# Antibody Fv mutants against probable Fe(2+)-trafficking protein

The target was probable Fe(2+)-trafficking protein: MSRTVFCHYQQSDAEGLDFVPYPGELGQRIFAHIGKTAWQAWLAHQTMLINENRLSPRDPKHRAFLETELQKFLFERNADKPDGYVAPLGEE

The starting Fv, numbered sequentially along each chain: VH: QVQLVQSGAEVKKPGASVKVSCKAFGYTFTDYDMHWVRQAPGQGLEWVGWINRDGSSTNYAQKFQGRVTMTRDTSISTAYMELSRLRSDDTAVYYCARYDQIQLSLDIWGQGTMVTVSS VL: DIQMTQSPSSVSASVGDRVTIACRASESVLLYLNWYQQRPGKAPQLLIYAASKLHSGVPSRFSGSGSGTDFTLTINSLQPEDFATYYCQQSWSDESTFGGGTKLEIK

The predicted pose of the binder on its target:
């Protein structure tokens, strides 16, 4: 029914995603290491980025920007912060 | 109420051009990309292209490249699709559809504009 | 571009039946797969986005599943108003594409 992953964003065990949510090796990495709740947090953050920057996700430049922000949000936030600290992605 | 209202039916001869308008109501026009989709009589849906929210970028399906131009006028909340060098197999209903950048889907559709190309 | 193949091209079913419509992509579109309903003489309407999420106002008898290349639309307890043609659409690639459609006839 559900699977458990050690979520790199939450720094704890969490319910894993039911399917691969993103293409390529990054998608496989997300599937293996990111929980469902963390993925939902990214989707909320992505919505904010799209609205604040007036992005069109079908535009290749905007899509590349969103991919970069995805990697930072899910995988790089906790590399910069010990003990499960979670902050908004970026320098804000 | 959110809706898209398209211009009326057009009858054209081969070689002519047609320009279909799509006026948006009930939402902030510049928050959404606009897509165009056509449907020949008795046939399936065929994606034509999109224009982004501020009109600075377009993308067209390869088969329409060089014959279609999409524009928008934000002062009157209206999108346009112009198809040139018309041929009989361009006979179709042409739809505008609002693209929701969060859902990545076409969530509001115009009523369609029948374009008939006949000699 | 990514080819979308729907099956069956048409189906006849009775009110109350469960109907499943398949959509296959020629390469992975992950979850970027939408379903539309088009009743005769009307514009298409969004049913499902992101493979499985119901659009606002869509009855719960509709459901979507799948990821990658294989997707299904399921209608549980078919109703007379479900007579329509159903289209899948991938929204992953730069050139969006639709499946060929599945015409559902209620008998």
């Amino acid at each position: 029914m559900s699977r458990t992953v050690f979520c790199h964003y939450q720094q704890s065990d969490a319910e894993g995603l039911d399917f691969v949510p993103y293409p390529g090796e990054l998608g496989q990495r997300i599937f293996a290491h990111i929980g469902k709740t963390a993925w939902q947090a990214w989707l909320a953050h992505q919505t904010m980025l799209i609205n604040e920057n007036r992005l069109s996700p079908r535009d290749p430049k905007h899509r590349a920007f969103l991919e970069t922000e995805l990697q930072k949000f899910l995988f790089e936030r906790n590399a910069d912060k010990p003990d499960g600290y979670v902050a908004p992605l970026g320098e804000e | 109420q959110v809706q898209l209202v398209q211009s009326g039916a057009e009858v054209k001869k081969p070689g002519a051009s047609v320009k279909v308008s799509c006026k948006a109501f009930g939402y902030t026009f510049t928050d959404y990309d606009m897509h165009w989709v056509r449907q020949a009589p008795g046939q399936g849906l065929e994606w034509v292209g999109w224009i982004n929210r501020d009109g600075s970028s377009t993308n067209y399906a390869q088969k329409f490249q060089g014959r279609v131009t999409m524009t928008r006028d934000t002062s009157i909340s209206t999108a346009y699709m112009e198809l040139s060098r018309l041929r009989s197999d361009d006979t179709a209903v042409y739809y505008c559809a609002r693209y929701d950048q969060i859902q990545l889907s076409l969530d509001i559709w115009g009523q369609g504009t029948m374009v008939t190309v006949s000699s | 571009d990514i080819q979308m193949t729907q099956s069956p091209s048409s189906v006849s079913a009775s009110v109350g039946d469960r109907v499943t419509i398949a959509c296959r992509a020629s390469e992975s579109v992950l979850l970027y797969l939408n379903w539309y309903q088009q009743r005769p003489g009307k514009a298409p309407q969004l049913l499902i986005y992101a493979a499985s999420k119901l659009h606002s106002g869509v009855p719960s008898r509709f459901s979507g599943s799948g990821s990658g290349t294989d997707f299904t639309l399921t209608i549980n307890s078919l109703q007379p108003e479900d007579f329509a043609t159903y289209y899948c659409q991938q929204s992953w690639s730069d050139e969006s594409t639709f499946g060929g459609g599945t015409k559902l006839e209620i008998k």

All structures and binding effects here were predicted by computation, and none was measured experimentally.

## Aspartate in place of light-chain Ser91

With aspartate at this CDR-L3 position, predicted binding was stronger, and the mutant became the running best. The starting design could not be placed reliably on the target, whereas the mutant docked with Asp91 in a salt bridge to target Arg58. The added negative charge probably supplied an anchor that neutral serine could not.

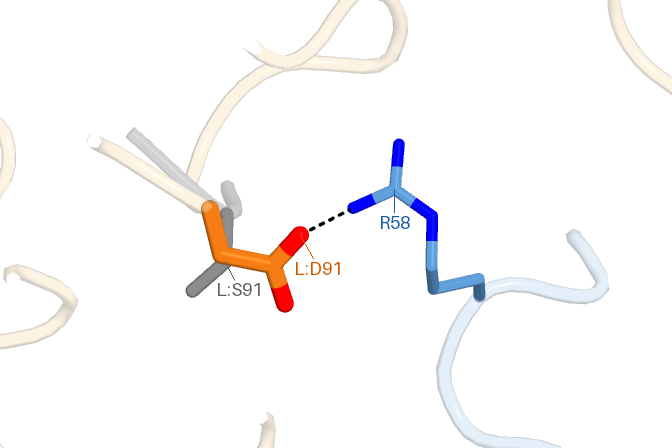
Aspartate (orange) in place of light-chain Ser91 (gray), with target Arg58 (blue). Throughout, dashed lines are the polar contacts of just the one model drawn; only those that persist from model to model count as bonds in the text.

## Tyrosine in place of light-chain Asp91

Tyrosine at the same site was predicted to be damaging, so Asp91 stayed. The salt bridge to target Arg58 gave way to a backbone hydrogen bond. Heavy-chain His35 and Leu104 also lost their packing against target Arg58 and Pro57, respectively, suggesting that the bulky, uncharged ring disturbed the surrounding fit.

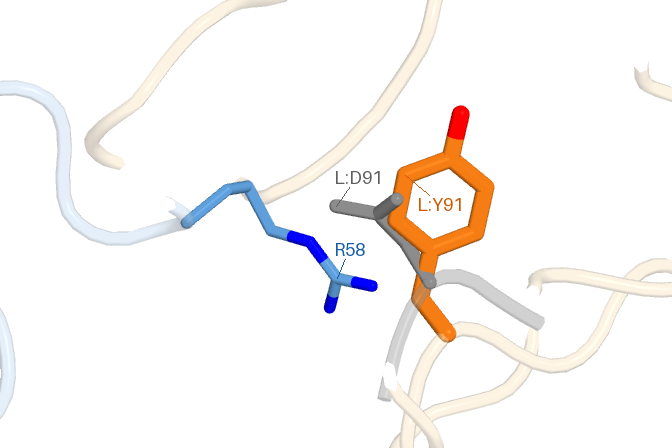
Tyrosine in place of light-chain Asp91, with target Arg58.

## Serine in place of heavy-chain Arg53

This CDR-H2 mutation weakened predicted binding and was dropped. Arg53 had rested against target Arg54, despite their like charges, and hydrogen-bonded to the backbone of target Leu55. The mutant had no dependable binding geometry; serine was probably too short to replace those contacts.

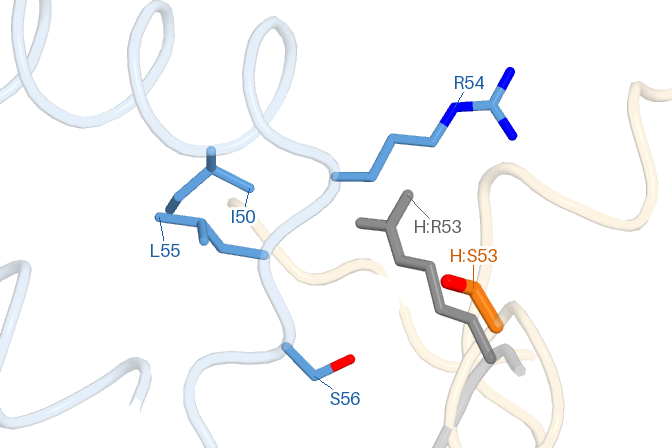
Serine in place of heavy-chain Arg53, with target Ile50, Arg54, Leu55 and Ser56.

## Asparagine in place of heavy-chain Gln101, glycine in place of light-chain Ser93

The pair was predicted to be advantageous and entered the running best. In CDR-H3, Gln101 had touched target Pro57, while the shorter Asn101 fitted against both Ser56 and Pro57. Light-chain Gly93 kept the backbone hydrogen bond to target Arg58, though heavy-chain His35 lost contact with that arginine. The shorter amide may have suited this target loop, but this mutant did not separate the two mutations.

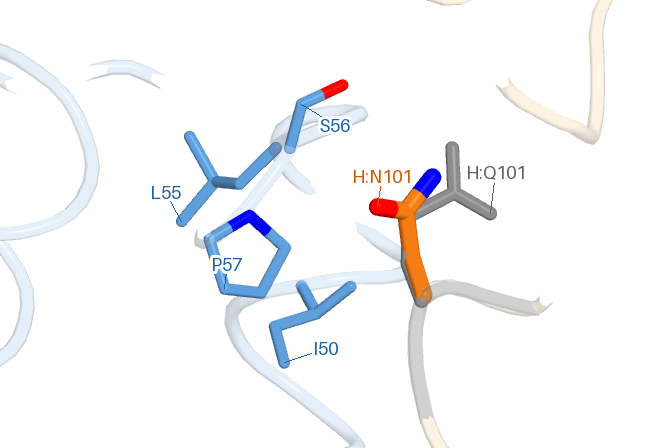
Asparagine in place of heavy-chain Gln101, with target Ile50, Leu55, Ser56 and Pro57.

## Aspartate in place of heavy-chain Asn101

Predicted binding was far weaker with aspartate, and Asn101 was retained. Asparagine had lain against target Ser56 and Pro57, but the mutant could not be docked with confidence. Because the two side chains are almost the same size, the likely problem was the new charge or the missing hydrogen-bond donor.

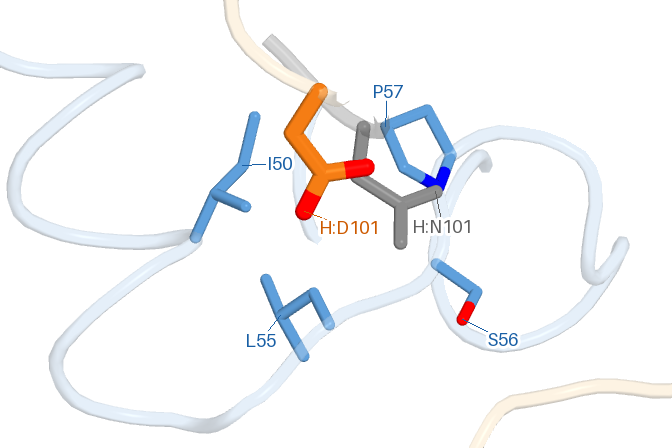
Aspartate in place of heavy-chain Asn101, overlaid on the earlier design's pose, with target Ile50, Leu55, Ser56 and Pro57.

## Glutamate in place of heavy-chain Thr30, valine in place of heavy-chain Leu104

Together these mutations were predicted to be damaging, and neither was kept. Glu30 in CDR-H1 preserved threonine's backbone hydrogen bond to target Arg54. In CDR-H3, Leu104 had reached target Pro57, whereas the shorter valine made no consistent target contact. That lost hydrophobic packing was a plausible cause, although glutamate may also have contributed.

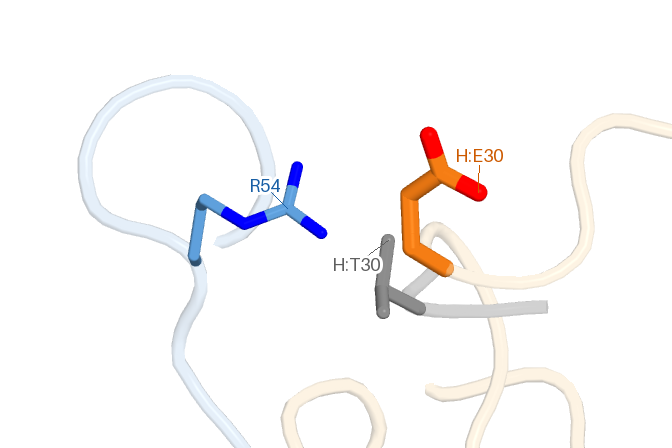
Glutamate in place of heavy-chain Thr30, with target Arg54.

## Serine in place of heavy-chain Thr30, isoleucine in place of heavy-chain Asp33

This CDR-H1 double mutant had much weaker predicted binding and was set aside. Thr30 had made a backbone hydrogen bond to target Arg54, and Asp33 a hydrogen bond to target Ser56. No reliable complex emerged afterwards. Isoleucine's side chain cannot hydrogen-bond, which made it the likelier culprit, though it was not tested alone.

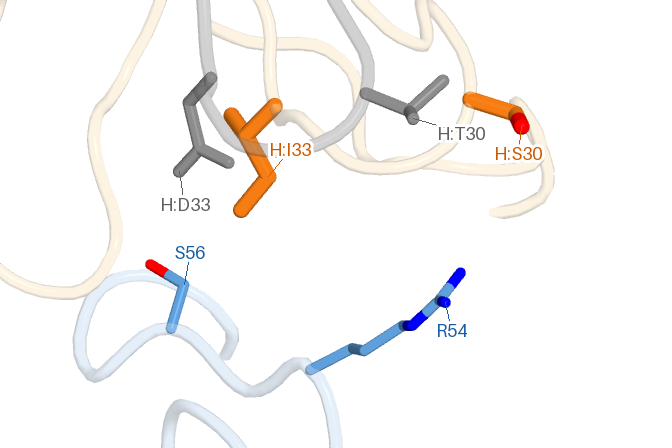
Isoleucine in place of heavy-chain Asp33 and serine in place of heavy-chain Thr30, with target Arg54 and Ser56.

## Valine in place of light-chain Leu30, serine in place of light-chain Gly93

Predicted binding was stronger, making this mutant the running best. In CDR-L1, Leu30 had met target Tyr22 and Pro23; the more compact valine added Pro21. The restored Ser93 kept the backbone hydrogen bond to target Arg58. Heavy-chain His35 regained its contact with that arginine, and heavy-chain Asn52 gained a hydrogen bond to target Asp59. Valine may have fitted the proline-rich patch better, but the gain belonged to the pair.

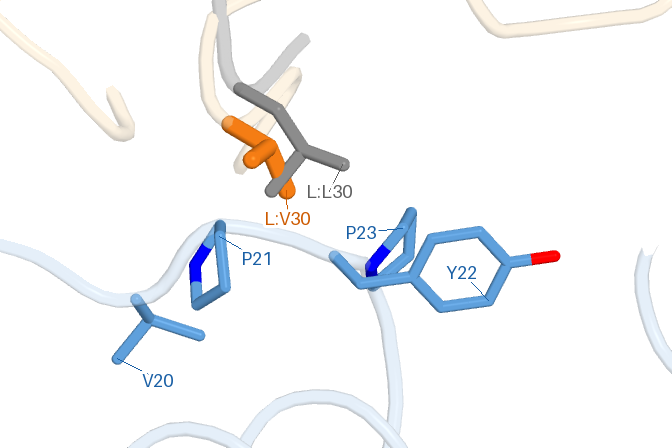
Valine in place of light-chain Leu30, with target Val20, Pro21, Tyr22 and Pro23.

## Serine in place of heavy-chain Thr30, glycine in place of light-chain Ser93

These mutations were predicted to be tolerated, with little net change, and the running best stood. Heavy-chain Ser30 and light-chain Gly93 kept the backbone hydrogen bonds to target Arg54 and Arg58, respectively. Threonine's additional bond to Arg54 disappeared, as did the target contacts of heavy-chain His35 and Asn52, so these interactions seemed dispensable here.

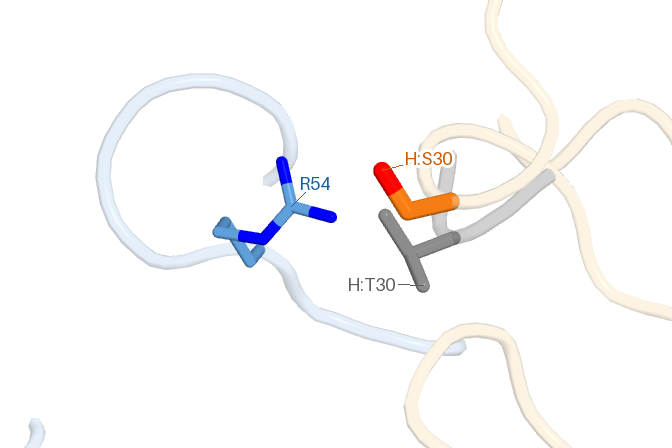
Serine in place of heavy-chain Thr30, with target Arg54.

## Tyrosine in place of heavy-chain Arg53

Tyrosine was predicted to be severely damaging and was not adopted. It still lay against target Arg54, but hydrogen-bonded to that residue's backbone instead of Leu55's. Heavy-chain Thr30 lost a hydrogen bond to target Arg54, and heavy-chain Asn52 its bond to target Asp59. Relieving the like-charge pairing apparently did not compensate for the altered geometry.

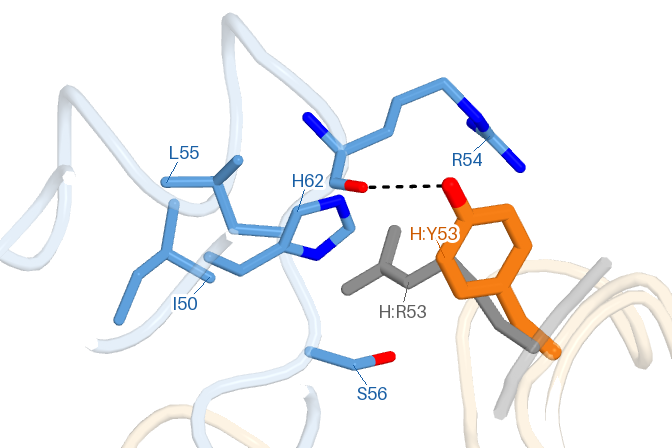
Tyrosine in place of heavy-chain Arg53, with target Ile50, Arg54, Leu55, Ser56 and His62.

## Tyrosine in place of heavy-chain Asn52, tryptophan in place of heavy-chain Tyr99

Far weaker predicted binding followed, and both mutations were discarded. Asn52 in CDR-H2 had hydrogen-bonded to target Asp59, and Tyr99 in CDR-H3 had packed against target Arg58. The mutant's placement was uncertain. Either enlarged side chain could have crowded this target loop.

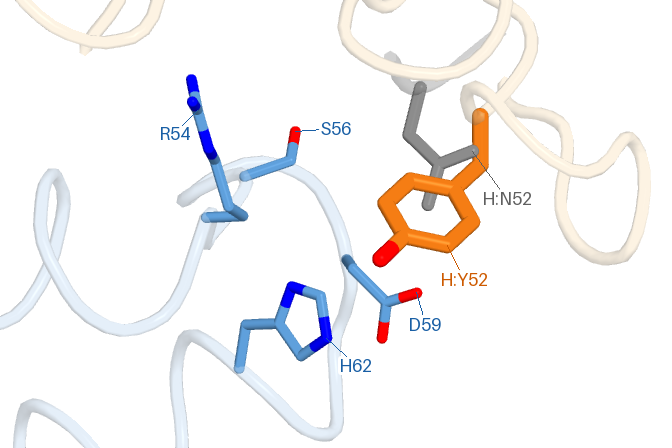
Tyrosine in place of heavy-chain Asn52, with target Arg54, Ser56, Asp59 and His62.

## Glutamate in place of heavy-chain Ile102, isoleucine in place of light-chain Val30

The combination was predicted to be highly damaging and was not kept. Ile102 in CDR-H3 had covered Thr47 and Ile50 on a target helix. Glutamate kept the Thr47 contact and hydrogen-bonded to target Asn51, but lost Ile50. Light-chain Ile30 touched the same residues as valine. Elsewhere, light-chain Asp91 gained packing against target Arg58, and heavy-chain Thr30 lost a bond to target Arg54. Putting charge at a hydrophobic contact was a plausible cause, though not an isolated one.

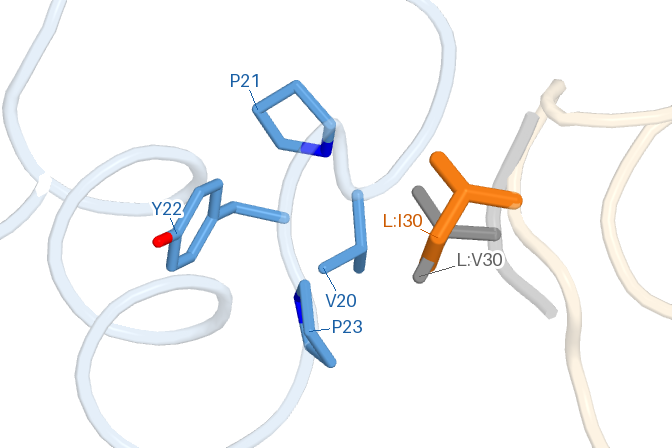
Isoleucine in place of light-chain Val30, with target Val20, Pro21, Tyr22 and Pro23.

## Aspartate in place of heavy-chain Arg53, glutamate in place of light-chain Ser96

With both acidic residues, predicted binding was much weaker, leaving the running best unchanged. Arg53 had engaged target Arg54 and Leu55, while Ser96 in CDR-L3 had only grazed target Arg58. The mutant yielded no trustworthy bound structure, so the two effects could not be traced. Simply adding negative charge near target arginines did not appear to help.

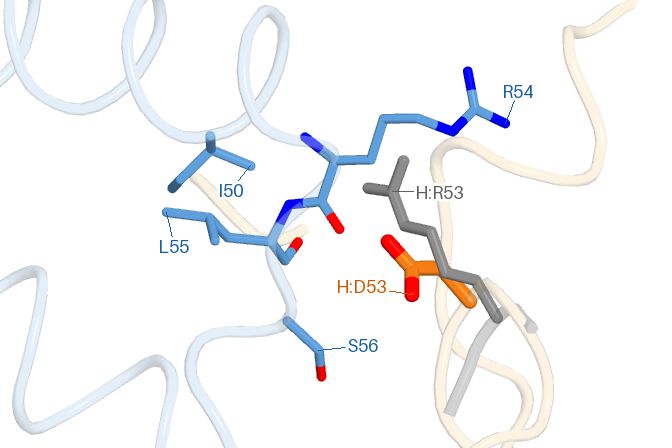
Aspartate in place of heavy-chain Arg53, with target Ile50, Arg54, Leu55 and Ser56.

## Isoleucine in place of heavy-chain Leu104

Isoleucine gave weaker predicted binding, so leucine remained. Both isomers contacted target Pro57. Light-chain Asp91 gained packing against target Arg58, but heavy-chain Thr30 and Asn52 lost hydrogen bonds to target Arg54 and Asp59. Those losses had been tolerated earlier, so the contacts did not fully explain the result. Branching next to the backbone, shared with valine, may have fitted poorly.

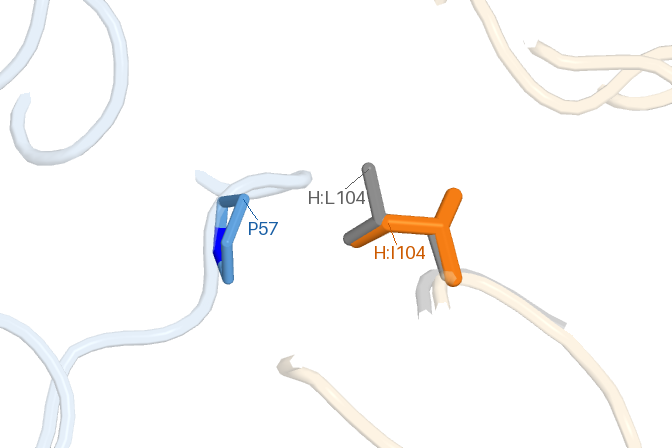
Isoleucine in place of heavy-chain Leu104, with target Pro57.

## Glutamate in place of heavy-chain Arg53

This mutation was predicted to be very damaging, and Arg53 stayed. Although opposite in charge to target Arg54, glutamate only brushed that residue, Leu55 and Ser56. Arginine's packing and its bond to the Leu55 backbone were gone, as was the bond from heavy-chain Asn52 to target Asp59. Reach and hydrogen-bond donation seemed to matter more than charge matching.

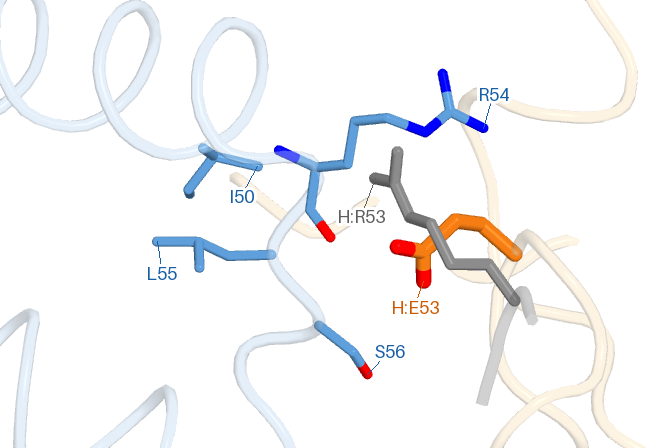
Glutamate in place of heavy-chain Arg53, with target Ile50, Arg54, Leu55 and Ser56.

## Glutamine in place of heavy-chain Asn101

Returning to glutamine made predicted binding far weaker, so asparagine was carried forward. Gln101 touched target Pro57 but no longer Ser56, and heavy-chain Thr30 and Asn52 lost hydrogen bonds to target Arg54 and Asp59. This single mutation isolated the preference for asparagine, suggesting that an extra methylene spoiled the fit.

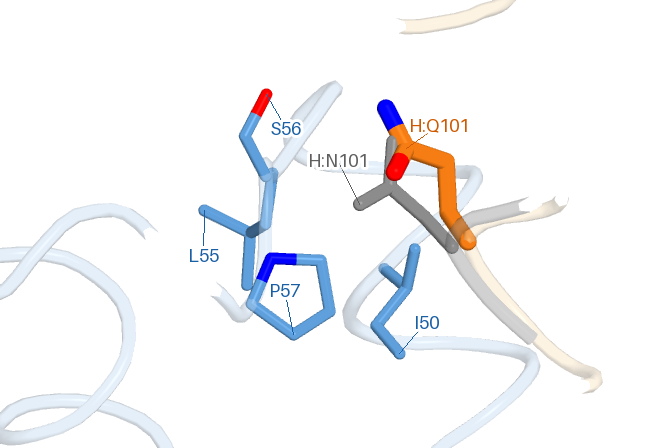
Glutamine in place of heavy-chain Asn101, with target Ile50, Leu55, Ser56 and Pro57.

## Tyrosine in place of light-chain Trp92, arginine in place of light-chain Ser93

This CDR-L3 pair was predicted to be advantageous, and the mutant became the running best. Tyr92 kept tryptophan's packing against target Pro23 but lost its backbone hydrogen bond to target Arg63. Arg93 retained the backbone bond to target Arg58 and added contact with Pro23, while approaching the like-charged Arg63. Extra packing may have outweighed the repulsion, though neither mutation was tested separately.

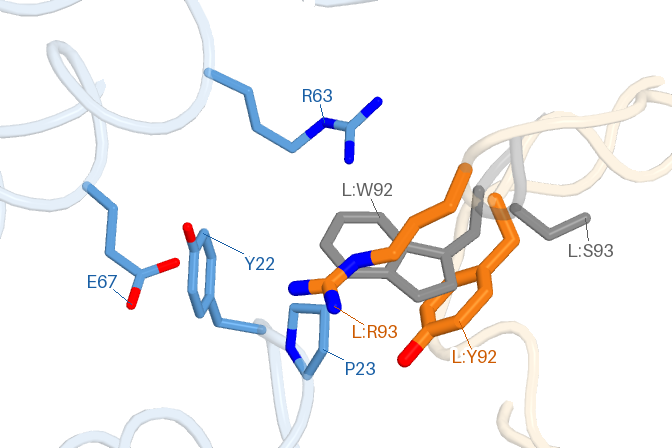
Arginine in place of light-chain Ser93 and tyrosine in place of light-chain Trp92, with target Tyr22, Pro23, Arg63 and Glu67.

## Asparagine in place of light-chain Asp94

Predicted binding was about the same with asparagine, and the running best kept Asp94. Both residues made a backbone hydrogen bond to target Arg58, an interaction that apparently did not need the side chain's charge.

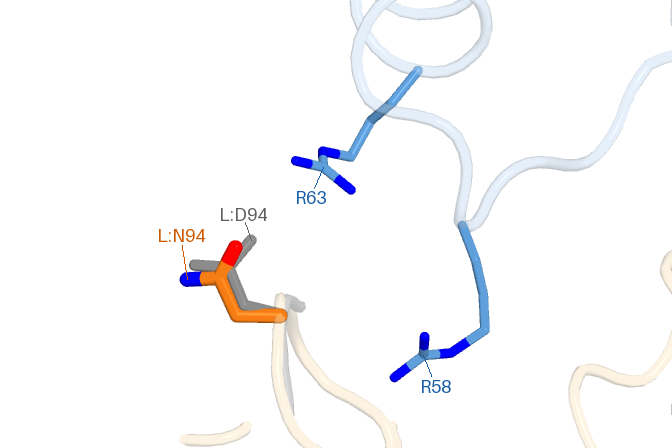
Asparagine in place of light-chain Asp94, with target Arg58 and Arg63.

## The overall best design

The best design was the mutant that introduced light-chain Tyr92 and Arg93: VH: QVQLVQSGAEVKKPGASVKVSCKAFGYTFTDYDMHWVRQAPGQGLEWVGWINRDGSSTNYAQKFQGRVTMTRDTSISTAYMELSRLRSDDTAVYYCARYDNIQLSLDIWGQGTMVTVSS VL: DIQMTQSPSSVSASVGDRVTIACRASESVVLYLNWYQQRPGKAPQLLIYAASKLHSGVPSRFSGSGSGTDFTLTINSLQPEDFATYYCQQDYRDESTFGGGTKLEIK

It also carried heavy-chain Asn101 and light-chain Val30 and Asp91. Its predicted binding was far stronger than that of the starting design, and its interface was modelled with confidence.

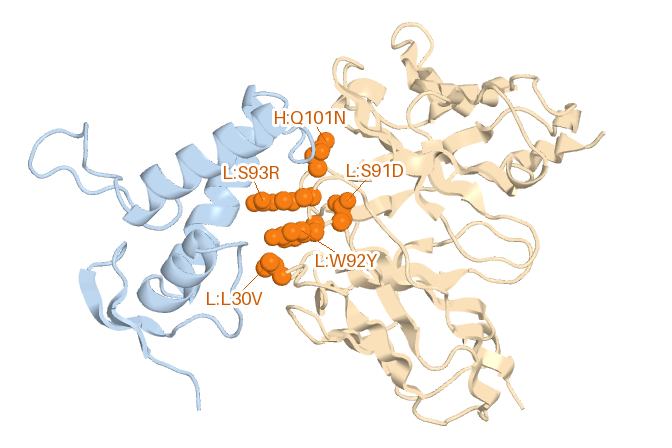
The whole final complex, with the target pale blue, the binder pale orange and side chains that differ from the start as orange spheres.

## What this target wants from a binder

The predictions favored a close fit around the target loop from Arg54 to Asp59. Target Arg58 was best served by an acidic partner, light-chain Asp91, alongside backbone hydrogen bonds from light-chain positions 93 and 94 and packing from heavy-chain His35, Trp50 and Tyr99. On the heavy chain, single mutations supported a long hydrogen-bond donor at Arg53, a short neutral amide at Asn101 and leucine at position 104.

Paired mutations gave less direct support for polar Asp33 and hydrophobic Ile102 on the heavy chain, facing target Ser56 and Ile50, respectively. They likewise favored compact Val30, aromatic Tyr92 and long Arg93 on the light chain, around target Pro23.

The predictions argued against acidic residues at heavy-chain positions 53 and 101, serine or tyrosine at heavy-chain 53, a longer amide at heavy-chain 101, beta-branching at heavy-chain 104, enlarging heavy-chain 52 and 99 together, and tyrosine at light-chain 91. Despite the target's arginines, added negative charge was favored only where it formed a well-placed salt bridge.